The target was the winged helix DNA-binding protein from a Chloroflexota bacterium.

Target sequence: MPPTAFWNWVMIRHIQNAMWKVTDRVAGQWGLSASQYITLFMICSARQPVKQADLVPWLFQEQNTVSGLVTRMEDKGLIRRERSRADRRQVIIQPTEIGRELAQQAYESIRDISVDFLSSISSEEHAQLKEILSKLRAKALRYLDIAPEAIDALVWKDRE

Starting nanobody, numbered sequentially along the chain: QVQLQESGGGLVQPGGSLRLSCAASGDNFEDYILGWYRQAPGHQRELVAVKQVDGSAVYTESVKGRFTISRDNARKMVYLQMNSLKPEDTAVYYCNANRIIYAGGRSTELDYWGQGTQVTVSS

Predicted structure:
Amino acid sequence: MPPTAFWNWVMIRHIQNAMWKVTDRVAGQWGLSASQYITLFMICSARQPVKQADLVPWLFQEQNTVSGLVTRMEDKGLIRRERSRADRRQVIIQPTEIGRELAQQAYESIRDISVDFLSSISSEEHAQLKEILSKLRAKALRYLDIAPEAIDALVWKDRE
Amino acid sequence: QVQLQESGGGLVQPGGSLRLSCAASGDNFEDYILGWYRQAPGHQRELVAVKQVDGSAVYTESVKGRFTISRDNARKMVYLQMNSLKPEDTAVYYCNANRIIYAGGRSTELDYWGQGTQVTVSS
């Protein structure tokens, strides 16, 4: 493996870990862990009802981990669960009003930091990075047998 | 560790007022996000109001304009002033303190609850 390729692999992990810690710190000011914030944001941003099972690929987590997270968020009054009318085995998740407001407040703070962070590189560098990251993401999803469509609700079009 | 004890519940007529109090013991009270939850018979527990460290507050729609959460860091108290009470407000009310801390390279959620106090609004 070329030295640069190994360095890039390490840097991807460092950036993710650092920005996760930043997310935890900022969302914590609103009473949300990073996991709770990201899950709540995805639920609030979805264009259609979110099934609990949808969170498995979205979060890259196991079903039991997702179930525990959702139960904790419901205990905190951030979301509510109900059975699907179409399929009673499916659990539909909706945000509470307070959950939606907390997610919005956390989002505004995290967005401001993200904008500042991403201003470190030029528009041209962003375009190059997008192409590079798209290749790596596609390969990572193949290792997990995840169709990109299963998680594209998280990466919706810029109209939102 | 934080221990919480609610008081001030009771019976009131529709349109009446009550003030719930929650006394806290323990360290770092000022760093906790404080909340009031309620649970009516046969219903899930519901988050009613949140008082954040920065002094801002968030309320569920059904209580906006009627309920006010406040905190007193010096006395380690959190309050819920409930005005214009309705039969639908009948529930057990719980005080909550929550804090996310970072130790050993990971986050830990500290989450403490009171025993609850009954509020009954008779029609």
């Amino acid at each position: 493996m070329p030295p640069t390729a190994f360095w890039n692999w390490v840097m991807i992990r460092h950036i993710q870990n650092a920005m996760w810690k930043v997310t935890d710190r900022v969302a914590g000011q609103w009473g949300l862990s990073a996991s709770q914030y990201i899950t709540l944001f995805m639920i609030c941003s979805a264009r259609q009802p979110v099934k609990q099972a949808d969170l498995v690929p979205w979060l890259f987590q196991e079903q039991n981990t997702v179930s525990g997270l959702v139960t904790r968020m419901e205990d905190k009054g951030l979301i509510r669960r109900e059975r699907s009318r179409a399929d009673r085995r499916q659990v539909i998740i909706q945000p509470t009003e307070i959950g939606r407001e907390l997610a919005q407040q956390a989002y505004e703070s995290i967005r401001d930091i993200s904008v500042d962070f991403l201003s470190s590189i030029s528009s041209e560098e962003h375009a190059q990075l997008k192409e590079i990251l798209s290749k790596l993401r596609a390969k990572a999803l193949r290792y997990l047998d995840i169709a990109p469509e299963a998680i594209d609700a998280l990466v919706w079009k810029d109209r939102e | 560790q934080v221990q919480l004890q609610e008081s001030g519940g009771g019976l009131v007529q529709p349109g009446g007022s009550l003030r719930l109090s929650c006394a806290a013991s323990g360290d770092n009270f000022e760093d906790y996000i404080l909340g009031w939850y309620r649970q009516a018979p046969g219903h899930q527990r519901e988050l009613v109001a949140v008082k954040q460290v920065d002094g801002s507050a968030v309320y569920t729609e059904s209580v906006k304009g009627r309920f006010t959460i406040s905190r007193d860091n010096a006395r380690k108290m959190v309050y819920l002033q409930m005005n214009s009470l309705k039969p639908e407000d009948t529930a057990v009310y719980y005080c909550n303190a929550n804090r996310i801390i970072y130790a050993g390279g990971r986050s830990t959620e500290l989450d403490y609850w009171g025993q609850g106090t009954q509020v009954t609004v008779s029609s």

Nothing was measured in a laboratory: every structure and outcome here is a computed prediction.

The first mutant changed tyrosine 102 to phenylalanine in the binder's CDR3 loop. The tyrosine lay against target Asp24 and Arg25 and hydrogen-bonded to their backbone. With phenylalanine in place, the binder was predicted to fall far short of the starting sequence, which remained the working design. The mutant could not be placed reliably on the target. Since phenylalanine lacks only the hydroxyl, that group probably helped anchor the loop.

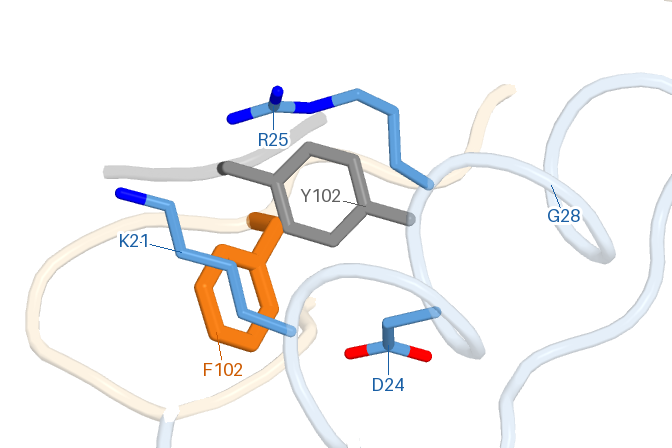
Tyrosine 102 (gray) to phenylalanine (orange), with target Lys21, Asp24, Arg25 and Gly28 in blue. The close-ups each come from a single predicted structure, whose polar contacts are dashed; only those that persist from model to model count as bonds in the text.

The next change was glutamine 52 to asparagine, in CDR2. The glutamine touched target Trp30 and hydrogen-bonded to target Gln105. Introducing asparagine gave tighter predicted binding, and the change was kept. Asn52 held the tryptophan contact without the hydrogen bond. Binder Asp54 now reached Trp30 too, while binder Tyr102 lost its bond to target Arg25. The shorter amide may have let CDR2 settle around the tryptophan.

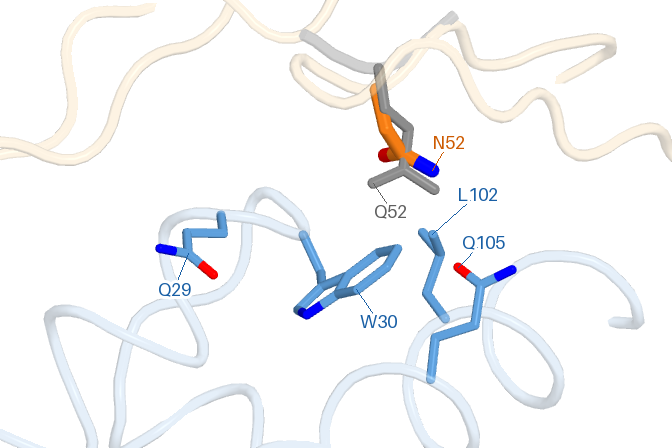
Glutamine 52 to asparagine, with target Gln29, Trp30, Leu102 and Gln105.

Changing aspartate 54 to threonine altered that new CDR2 contact with target Trp30. Judged against the working design, the mutant's predicted hold was firmer, and it was carried forward. Thr54 made no lasting contact, but binder Ile33 gained target Gln29 and Gly31, and binder Val50 gained target Leu102. Two framework packing contacts disappeared, as did a close approach of like charges between binder Glu61 and target Glu97. The benefit seemed indirect, perhaps a small shift in how the binder sat.

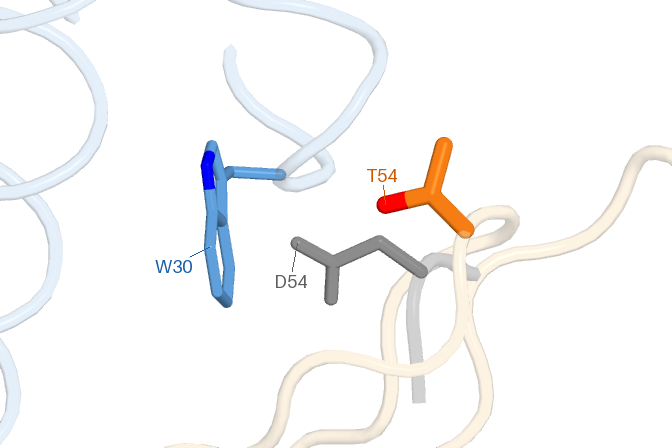
Aspartate 54 to threonine, with target Trp30.

In CDR3, asparagine 98 to arginine replaced a residue that only grazed target Gly31, Arg72 and Lys76. With arginine in place, the binder was predicted to underperform the working design, and the change was dropped. Arg98 rested on Lys76, bringing its positive charge near both basic target residues, so repulsion was the likely cause. Binder Ile100 and Tyr102 also lost target Ser33 and Trp20, respectively.

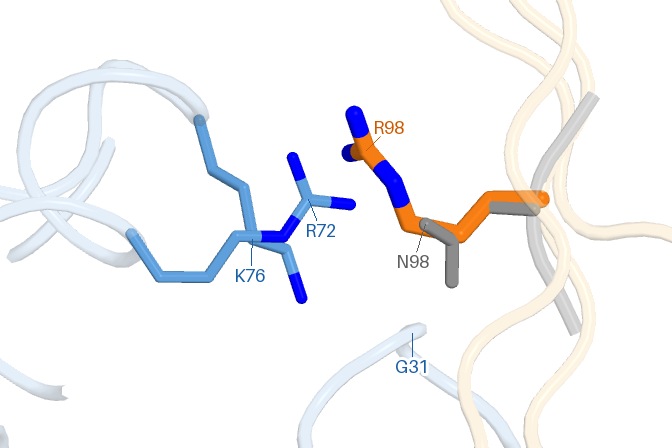
Asparagine 98 to arginine, with target Gly31, Arg72 and Lys76.

Aspartate 111 to threonine, also in CDR3, replaced a salt-bridge partner of target Arg72. Introducing threonine left predicted binding steady, and the aspartate stayed. Thr111 packed against the arginine instead, suggesting that this charge pair was dispensable.

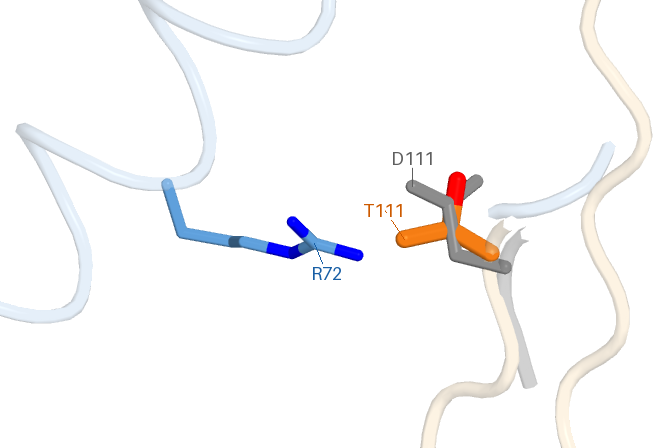
Aspartate 111 to threonine, with target Arg72.

Valine 53 to threonine altered a CDR2 residue that brushed target Gln29. Relative to the working design, the modelled hold was neither firmer nor looser, so valine remained. The similarly shaped threonine made equally faint contact, probably too little for its hydroxyl to matter.

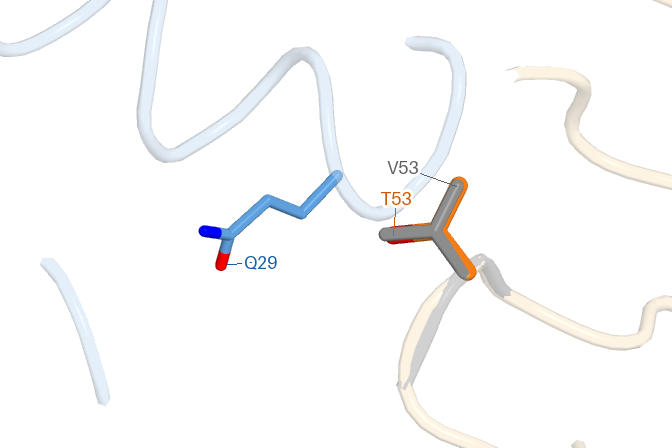
Valine 53 to threonine, with target Gln29.

Next came glutamate 109 to glutamine, in CDR3. The glutamate hydrogen-bonded to target Gln36, formed salt bridges with target Arg72 and Lys76, and lay against that lysine. With glutamine in place, the binder was predicted to trail the working design and was set aside. Gln109 kept the hydrogen bond and packing and added a bond to the backbone of target Gly31. These apparently could not replace the two salt bridges. Binder Tyr102 also lost target Trp20.

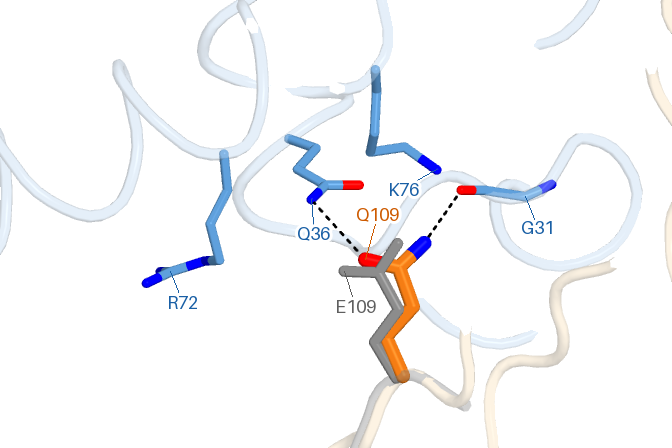
Glutamate 109 to glutamine, with target Gly31, Gln36, Arg72 and Lys76.

In CDR1, isoleucine 33 to tyrosine enlarged a residue nestled against target Gln29, Trp30 and Gly31. Introducing tyrosine gave far looser predicted binding, and it was rejected. The ring kept Trp30 and Gly31 but lost Gln29, while binder Val50 and Ile100 parted from target Leu102 and Gly31, respectively. Its bulk probably held neighboring loops off the surface.

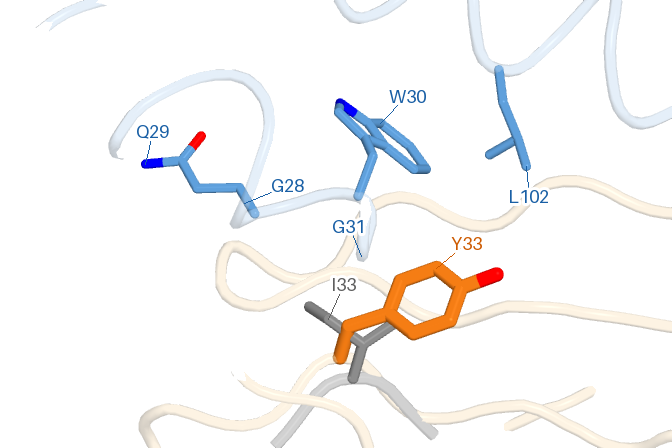
Isoleucine 33 to tyrosine, with target Gln29, Trp30, Gly31 and Leu102.

Glutamate 109 to isoleucine put a hydrocarbon where the binder engaged target Gln36, Arg72 and Lys76. Compared with the working design, the predicted hold was much looser, so glutamate stayed. Ile109 merely skimmed Gln36, and its inability to form salt bridges or side-chain hydrogen bonds likely explained the decline. Elsewhere, binder Lys64 paired with target Glu101, but contacts with target Glu97 and Gly28 were lost.

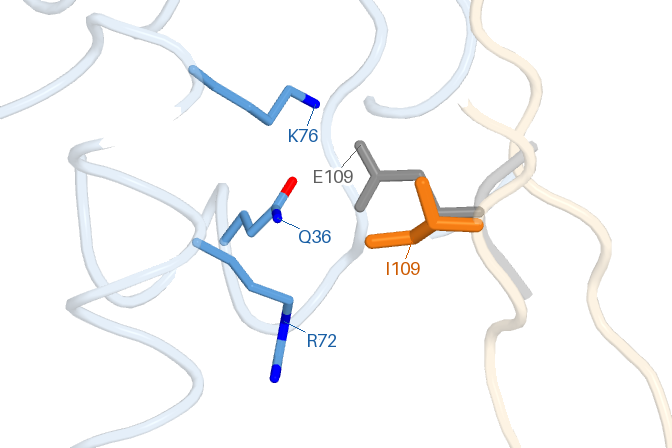
Glutamate 109 to isoleucine, with target Gln36, Arg72 and Lys76.

Glutamate 109 to lysine reversed the charge facing the same three target residues. With lysine in place, the binder was predicted to fare far worse than the working design and was discarded. No dependable bound arrangement emerged, but the change plausibly turned attraction to target Arg72 and Lys76 into repulsion.

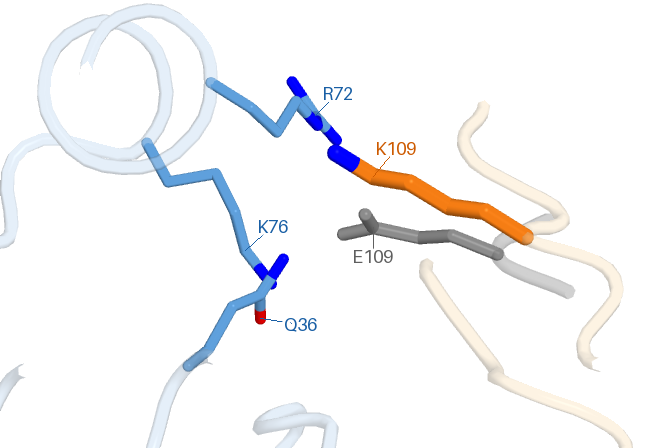
Glutamate 109 to lysine, laid onto the working design's pose, with target Gln36, Arg72 and Lys76.

Valine 58 to tyrosine altered a CDR2 residue seated among target Trp30, Ile98, Glu101 and Leu102. Introducing tyrosine greatly weakened predicted binding, and valine was retained. Tyr58 kept Glu101 and Leu102 and reached target Gln105, but left Trp30 and Ile98. Binder Ile33, Val50 and Asn52 each lost a contact too, suggesting that the ring was too large for this mostly hydrophobic patch.

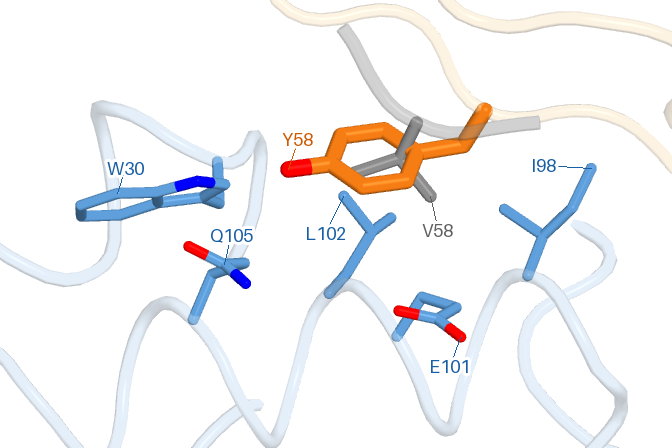
Valine 58 to tyrosine, with target Trp30, Ile98, Glu101, Leu102 and Gln105.

Isoleucine 33 to valine removed one carbon from the CDR1 side chain touching target Gln29, Trp30 and Gly31. Judged against the working design, the predicted hold was firmer, and the change was adopted. Val33 kept all three contacts. Binder Val53 now packed against Gln29, with a hydrogen bond between their backbones, and binder Lys64 formed a salt bridge with target Glu101. The smaller residue may have allowed a closer approach, consistent with tyrosine's poor showing here.

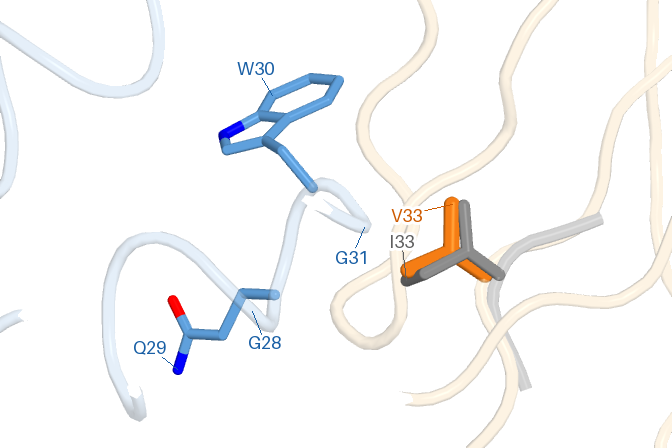
Isoleucine 33 to valine, with target Gly28, Gln29, Trp30 and Gly31.

Tyrosine 59 to methionine replaced a CDR2 residue that scarcely reached target Ile98. With methionine in place, the binder was predicted to match the working design, which stood unchanged. Met59 was just as peripheral, which may explain the tolerance. Binder Val50 and Thr60 gained target Trp30 and Ile98, respectively, without evident benefit.

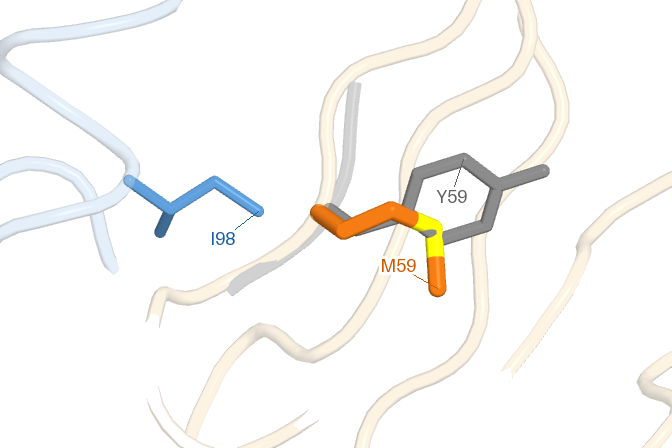
Tyrosine 59 to methionine, with target Ile98.

Serine 56 to threonine added a methyl group where CDR2 leaned on target Trp30. Introducing it left predicted binding about the same, and serine stayed. Thr56 made the same contact, so the methyl apparently added little.

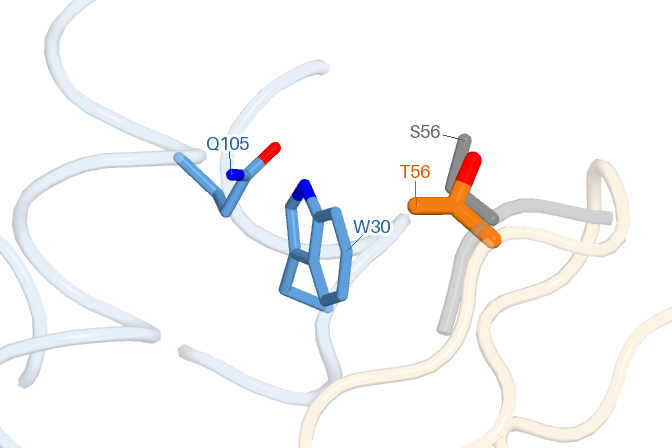
Serine 56 to threonine, with target Trp30 and Gln105.

Serine 107 to threonine altered a CDR3 residue hydrogen-bonded to target Asp24. Beside the working design, the predicted hold was neither firmer nor looser, and the change was not kept. Thr107 preserved the bond and added packing against Asp24. The hydroxyl common to both residues probably did the useful work.

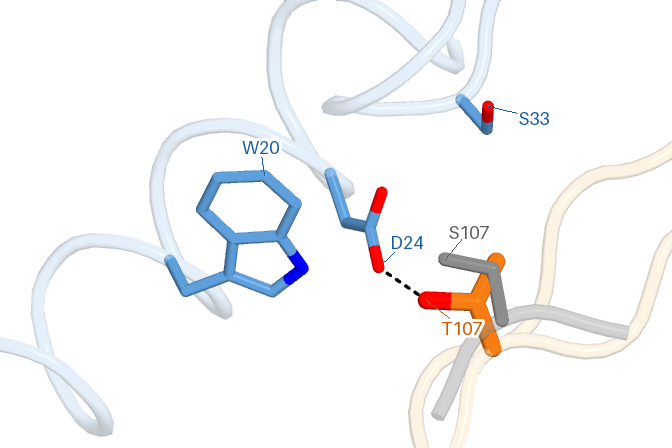
Serine 107 to threonine, with target Trp20, Asp24 and Ser33.

Aspartate 111 to leucine made the CDR3 partner of target Arg72 nonpolar. With leucine in place, the binder was predicted to roughly equal the working design, so aspartate remained. Leu111 rested on target Lys76, binder Asn98 engaged target Gly31 and Lys76, and binder Val50 met target Trp30. These gains may have offset losing both the aspartate's salt bridge and that between binder Lys64 and target Glu101.

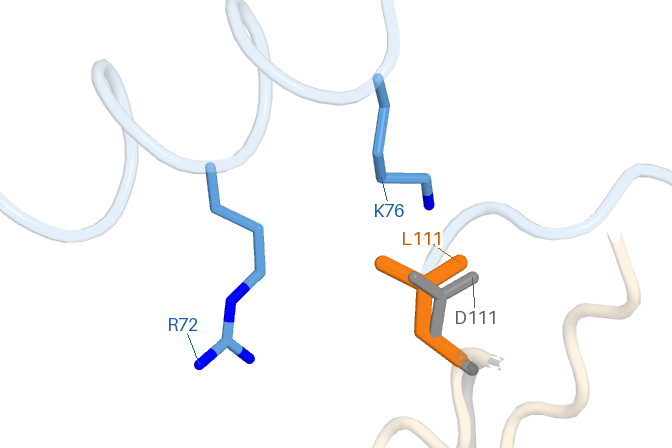
Aspartate 111 to leucine, with target Arg72 and Lys76.

Valine 53 to threonine recurred, now with the valine packed against target Gln29 and bonded to its backbone. Introducing threonine again gave steady predicted binding, and valine stayed. The packing vanished but the backbone bond survived, suggesting that the side chain's contact mattered little.

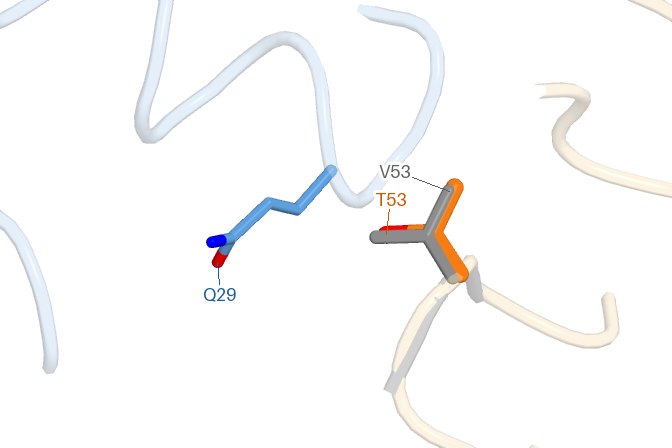
Valine 53 to threonine, with target Gln29.

The best design overall carried three changes: glutamine 52 to asparagine, aspartate 54 to threonine and isoleucine 33 to valine. It was predicted to bind far better than the starting nanobody, with a confidently modelled interface.

Final sequence: QVQLQESGGGLVQPGGSLRLSCAASGDNFEDYVLGWYRQAPGHQRELVAVKNVTGSAVYTESVKGRFTISRDNARKMVYLQMNSLKPEDTAVYYCNANRIIYAGGRSTELDYWGQGTQVTVSS

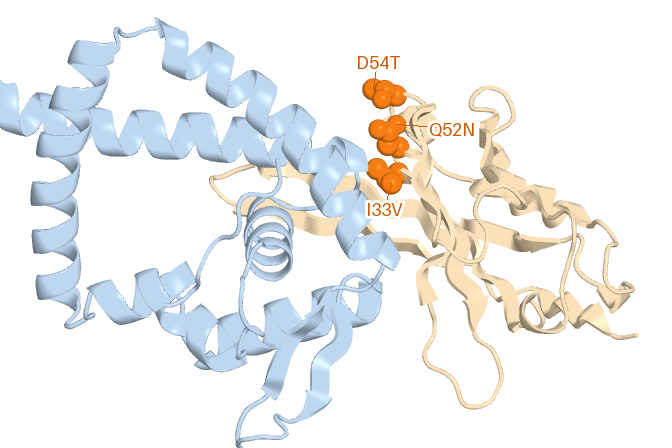
The final complex, with the target pale blue, the binder pale orange and the side chains that differ from the start as orange spheres.

The predictions favored compact side chains around target Trp30. Binder Val33 fitted against target residues 29 to 31, binder Asn52 and Ser56 touched the tryptophan, and binder Val58 spanned it and target Ile98 and Leu102. Tyrosine at binder position 33 or 58 was strongly disfavored, and threonine was preferred to aspartate at 54.

In CDR3, the predictions favored glutamate at 109, facing target Gln36, Arg72 and Lys76, and disfavored neutralizing it or placing a positive charge at 98 or 109. Tyrosine was much preferred to phenylalanine at 102, although that comparison was made only in the starting design. In the final one, the ring packed against target Trp20, Lys21 and Asp24 without its earlier hydrogen bonds. Binder positions 53, 56, 59, 107 and 111 tolerated the changes tried, with no clear predicted gain.